The target is a DUF2513 domain-containing protein from Pseudomonas.

Target sequence: MTTSNIKRFDELTGQILGVLYESFPVPRVLLLKDLISDGISFDERVGFDVPNENGEFLFACIDWLTESGYLRFQSKIQATGYSECVLTAKGLEVLKATPDSLSTESSLGEQLIDASKTGAKSLIGDLAGQALSIGVKFATNHLGLPG

Starting minibinder sequence: NGFKTREDLLFDAAMIGARRGIAKLRRLIEDHRRKREEGASEEDEAEFRKRFSIFATYIVNFLDEDLDEFGLSDEQLAELEDLYIQVADLVRSA

The predicted pose of the binder on its target:
Amino acid sequence: MTTSNIKRFDELTGQILGVLYESFPVPRVLLLKDLISDGISFDERVGFDVPNENGEFLFACIDWLTESGYLRFQSKIQATGYSECVLTAKGLEVLKATPDSLSTESSLGEQLIDASKTGAKSLIGDLAGQALSIGVKFATNHLGLPG
Amino acid sequence: NGFKTREDLLFDAAMIGARRGIAKLRRLIEDHRRKREEGASEEDEAEFRKRFSIFATYIVNFLDEDLDEFGLSDEQLAELEDLYIQVADLVRSA
């Protein structure tokens, strides 16, 4: 069945941020095939395996997270992935937060890693949504806006 | 082994895709040769030329634009050159 773009975005964001929190501060490769299983399809028009809608959506998620200041990377190869990915200061700070709504002492980053071990996609998405909400507050506070 | 750095993993994954594309081009050529043996029409020849041109162009563009601009070691450049040679051989044999 069709999943909303926001839900898909949140789940992928949680997977990406969790992987990078676990590896921080060591840069790592993000391969499309490691993040989604169905992002590449054979396109008979060009005779090549190319990103399908799911793969393009993943690239859009990573590009948005980069442009929004959560992660950075060195190089990108279409249909393949990103090199030297690492959390920014904003990305790290957001994931070190301990949200009250989870009734736990663990940071969002630690909870993303734990949720990823069990494959709990809904929880991963919820944690990512909370992380992004915190990131908005960082941007507002950094600009000196009331918030 | 000795080239399993973070950049090497990305390059190696991309090279797998390129080699699969070359294999598809090779199969397209072989399938058409069998069709010629069975009596290919003028319409069959025209479609082959169109598909062959598209497949070959896509592979070369991938090698040129996505991989060649990547900061490659001498070893990686040799691997890339081998793929260019394979494509050239397929074009010549078509």

All structures and binding outcomes here are computed predictions, not measurements.

What does R6S do in the binder's first helix?

Prediction: A large predicted gain. Arg6 lies against target Pro27 and Arg28, hydrogen bonding to the Pro27 backbone. Ser6 instead bonds to the backbones of target Val29 and Glu84, suggesting that a small polar side chain fits better between these loops. This candidate becomes the parent, the design on which further mutations are made.

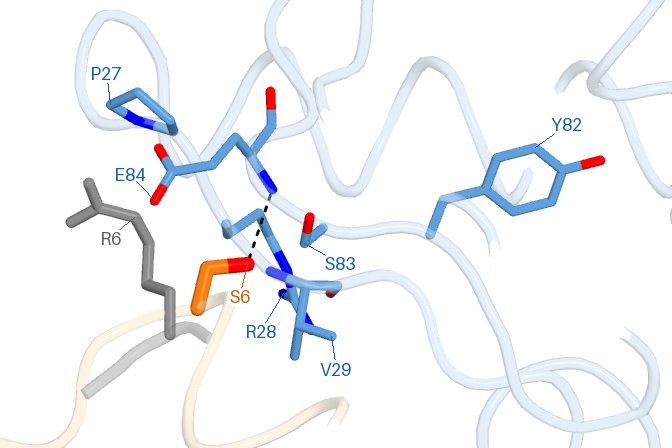
R6S near target Pro27, Val29 and Glu84, with the old side chain gray, the new one orange and target residues blue. In every panel, a dashed line is a polar contact in that particular model; the text follows the consensus of the predictions, so the two can differ.

How does S6N compare with this parent?

Prediction: Predicted affinity is lower. Asn6 keeps serine's backbone bonds and adds one to target Pro27, but binder Leu10 loses target Tyr82 and binder Phe70 loses target Ser75. The larger amide may disturb the surrounding fit. Ser6 stays.

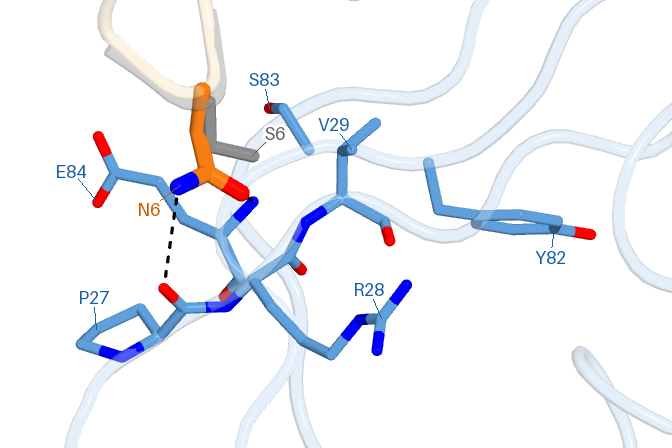
S6N beside target Pro27, Val29 and Glu84.

What follows from K24N, farther along the first helix?

Prediction: The mutation is predicted to be helpful. Like lysine, Asn24 rests against target Phe42, but it also hydrogen bonds to the target Gly47 backbone, which plausibly anchors the helix to this strand. K24N is carried forward.

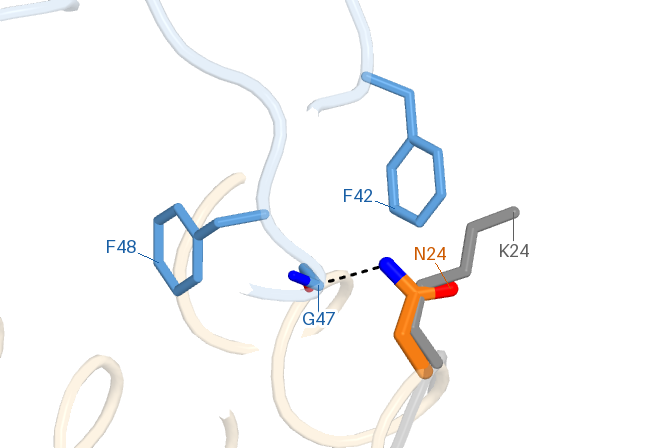
K24N with target Phe42, Gly47 and Phe48.

What happens with A18V+Y58I, one mutation in each helix?

Prediction: A predicted loss. Binder position 18 only grazes target Phe48 either way. Ile58 retains tyrosine's contacts with target Val46 and Phe48 but falls short of Val50. The shorter reach may matter, though neither mutation is tested alone. The parent stands.

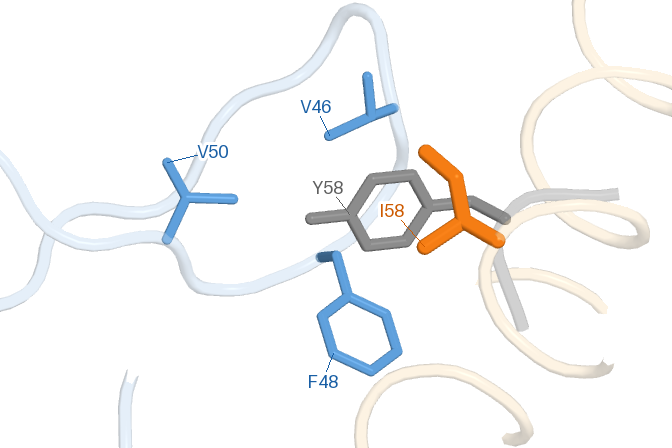
Y58I against target Val46, Phe48 and Val50.

How does F55W fare in the second helix?

Prediction: Predicted affinity is about the same. Trp55 reaches target Phe42 and bonds to the Glu44 backbone, but gives up phenylalanine's contact with Arg45, while binder Ile54 loses target Val46. These changes may cancel, and the parent keeps Phe55.

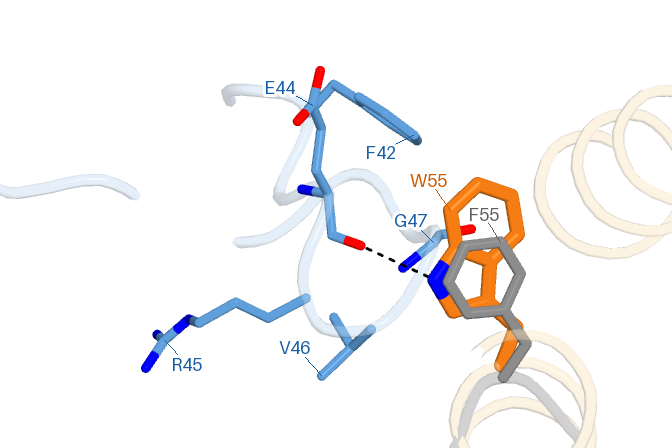
F55W among target Phe42, Glu44, Arg45 and Val46.

What is the effect of G21I+F55G?

Prediction: The pair is predicted to be very harmful. Ile21 meets target Phe48, but Gly55 has no ring to cover target Arg45, Val46 and Gly47, and binder Asn24 loses its backbone bond. Lost packing, new crowding or both could be responsible. Neither mutation is kept.

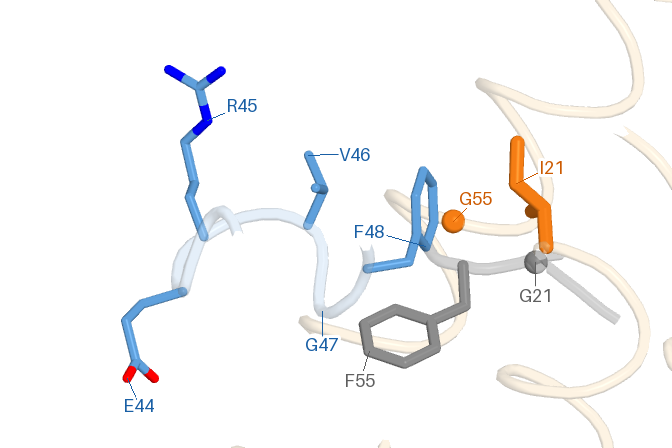
G21I+F55G beside target Arg45, Val46, Gly47 and Phe48.

How does the binder respond to R20E+F62D?

Prediction: Predicted affinity is much lower. Arg20 forms a salt bridge with target Asp49, and Phe62 lies against target Phe48 and Ile77; neither replacement holds a stable contact. Negative charge probably suits neither an acidic neighbor nor a hydrophobic patch. The parent is unchanged.

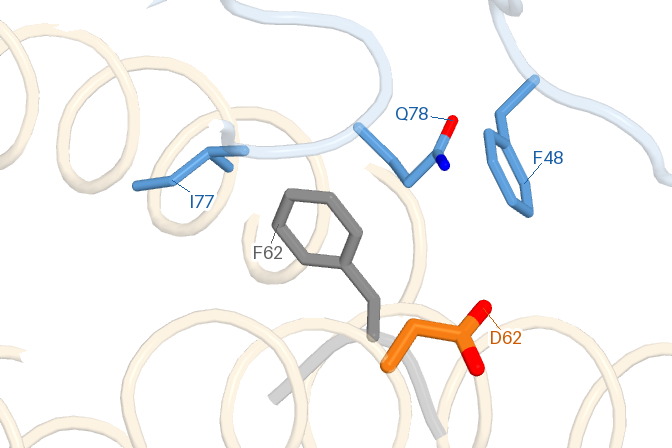
F62D near target Phe48, Ile77 and Gln78.

What about R20Y alone?

Prediction: A large predicted loss, so Arg20 stays. Tyrosine cannot form the salt bridge to target Asp49, but this candidate cannot be placed reliably on the target, leaving the structural cause uncertain.

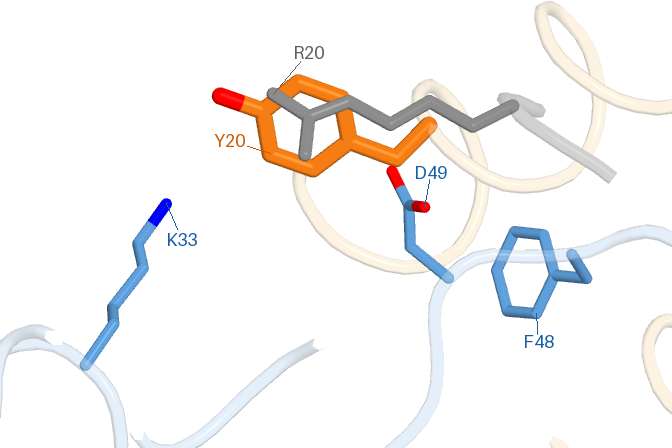
R20Y with target Lys33, Phe48 and Asp49.

What does N24Y change?

Prediction: It is predicted to be strongly harmful and is dropped. A bulky ring may not fit where Asn24 bonds to the target Gly47 backbone, although the modelled arrangement is too uncertain to show this.

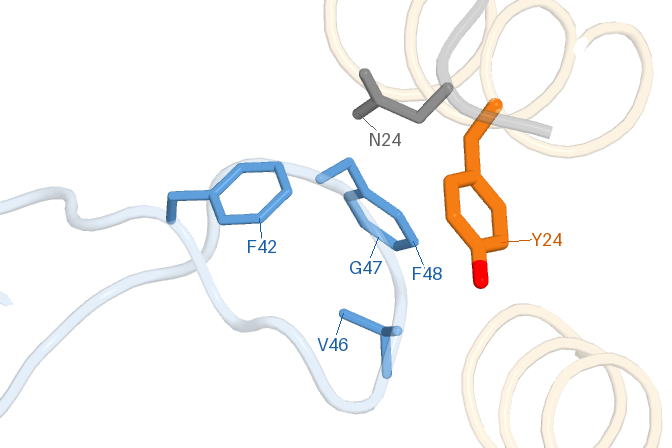
N24Y near target Phe42, Val46 and Gly47.

Where does G21Q+R27M rank?

Prediction: Predicted affinity is far lower than the parent's. Gln21 gains a bond to the target Asp49 backbone, while binder position 27 has no lasting target contact either way. Binder Asn24 loses target Phe42 and Gly47, as it does in the Ile21 candidate, suggesting that glycine leaves room for a close approach. Both mutations are discarded.

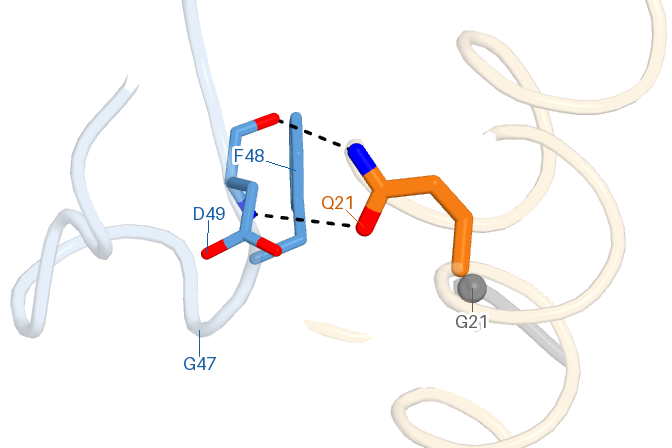
G21Q beside target Gly47, Phe48 and Asp49.

What comes of F55W+D66I?

Prediction: A predicted gain, and a new parent. Trp55 again reaches target Phe42 and the Glu44 backbone. Ile66, like aspartate, only brushes target Ile77, but binder Phe62 now meets target Gln78, and binder Glu65 engages target Ile77 and the Gln78 backbone. Since F55W alone makes little difference, D66I appears to help alongside it, perhaps by removing a charge near a hydrophobic surface.

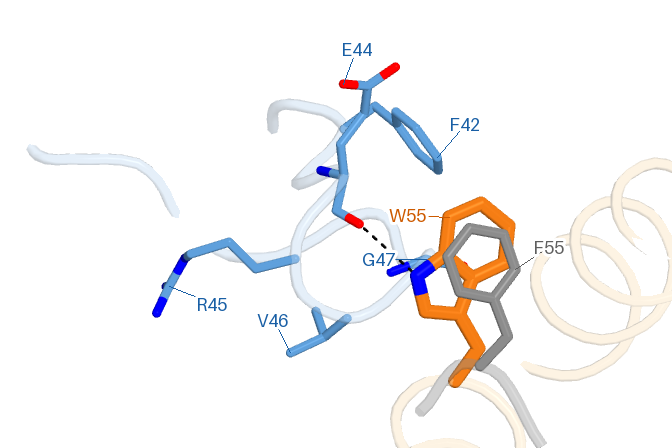
F55W with target Phe42, Glu44, Val46 and Gly47.

How does L10V+W55H compare with the updated parent?

Prediction: A large predicted loss. Leu10 spans target Ser75, Ile77 and Thr80 through Ser83, whereas valine reaches only Ile77 and Ser83. His55 adds backbone bonds but loses target Phe42. Reduced hydrophobic coverage at either site could explain the result, and the pair is set aside.

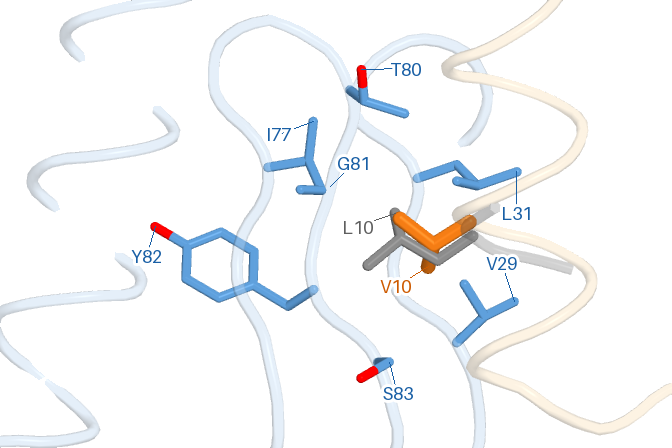
L10V among target Ile77, Thr80, Tyr82 and Ser83.

Does E7T alter the picture?

Prediction: It is predicted to be harmless, with no clear benefit. Glu7 hydrogen bonds to target Ser75 and Ser83, while Thr7 bonds to target Glu84, apparently an even trade. Glu7 remains.

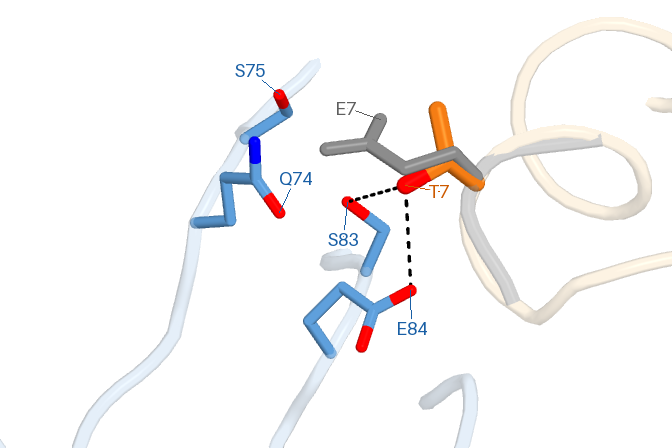
E7T near target Ser75, Ser83 and Glu84.

What does L9M+R20K do?

Prediction: Predicted affinity hardly moves. Methionine touches target Val29 as leucine does. In this parent Arg20 only skims target Asp49, and lysine does likewise. Both swaps preserve the side chain's character, and neither is adopted.

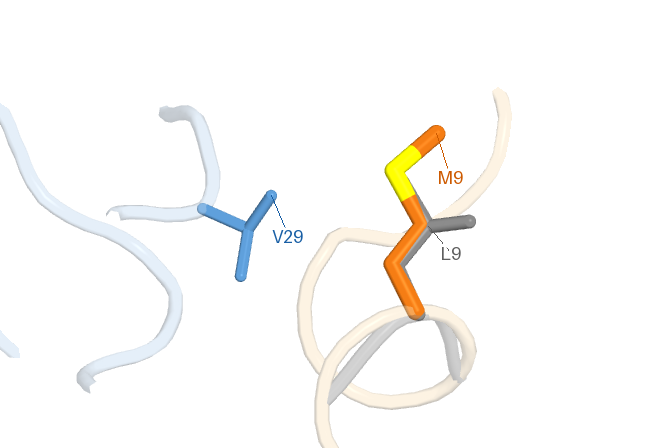
L9M beside target Val29.

How does S6H+N24E fare?

Prediction: The combination is predicted to be harmful. His6 still touches target Arg28 and Val29, and Glu24 still touches target Phe42, but both positions lose their backbone hydrogen bonds. Contact alone seems a poor substitute, so Ser6 and Asn24 stay.

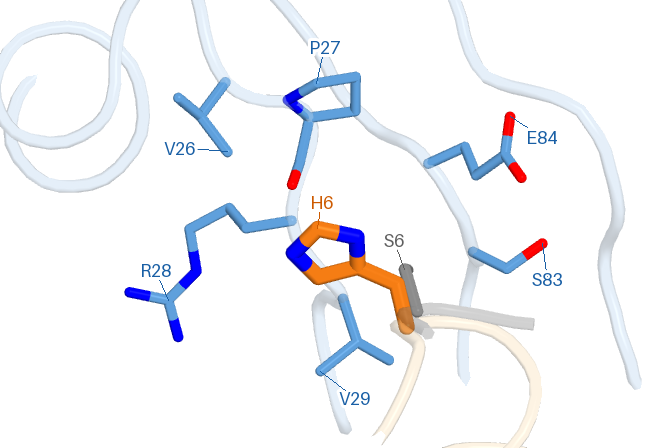
S6H with target Arg28, Val29 and Glu84.

What is the result of F62L?

Prediction: Predicted affinity is much lower. Leu62 keeps target Phe48 but loses Ile77 and Gln78, and binder Tyr58 loses its bond to target Gln78. Being hydrophobic is apparently not enough without the reach to bridge these target segments. Phe62 is retained.

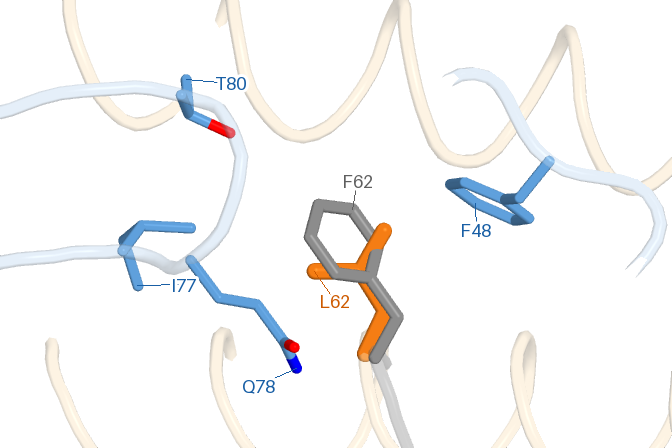
F62L near target Phe48, Ile77 and Gln78.

What happens with E7S+R20K?

Prediction: There is essentially no predicted change. Ser7, like threonine, exchanges bonds to target Ser75 and Ser83 for one to Glu84, and Lys20 stays at the fringe of target Asp49. The parent holds.

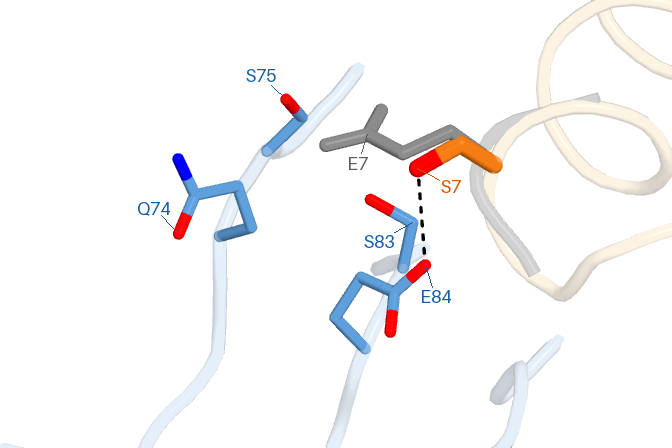
E7S beside target Ser75, Ser83 and Glu84.

How does Y58W compare?

Prediction: The mutation is predicted to be harmless but is not carried forward. Trp58 lacks tyrosine's bond to target Gln78 yet still covers target Val46, Phe48 and Val50, suggesting that the aromatic surface matters more than the hydroxyl.

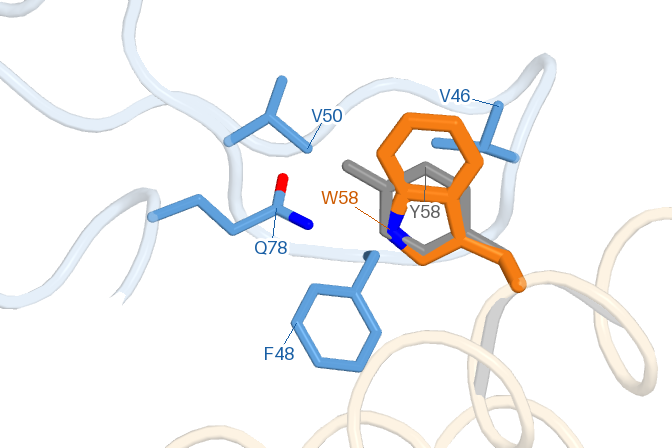
Y58W against target Val46, Phe48, Val50 and Gln78.

The best design overall carries R6S+K24N+F55W+D66I. Its predicted affinity is much higher than that of the start, and its interface is modelled with confidence.

Final sequence: NGFKTSEDLLFDAAMIGARRGIANLRRLIEDHRRKREEGASEEDEAEFRKRFSIWATYIVNFLDEILDEFGLSDEQLAELEDLYIQVADLVRSA

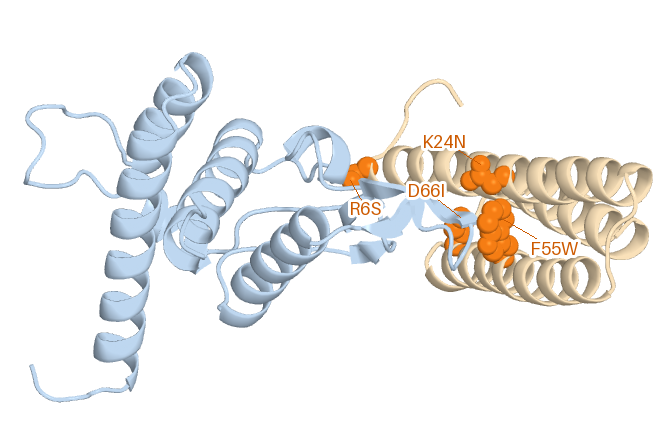
The final complex, with the target pale blue, the binder pale orange and side chains that differ from the start as orange spheres.

Against this target, the predictions favor broad hydrophobic contact supported by short polar side chains that bond to its backbone. Aromatic residues at binder positions 55, 58 and 62 cover the target strand around Val46 and Phe48, with Phe62 also reaching target Ile77 and Gln78. Binder Leu10 covers the patch around target Ile77 and Ser83, and Ile66 is preferred to aspartate when Trp55 is present. The favored polar anchors are Ser6, for the target backbone at Val29 and Glu84, and Asn24, for target Gly47.

Binder position 7 accepts several polar residues, position 9 takes leucine or methionine, and position 20 seems best kept positively charged. The predictions argue against bulk at positions 6 and 24, and against shrinking Phe62. Paired mutations suggest, less firmly, keeping Gly21 and avoiding smaller side chains at positions 10, 55 and 58, even where the replacement offers extra hydrogen bonds.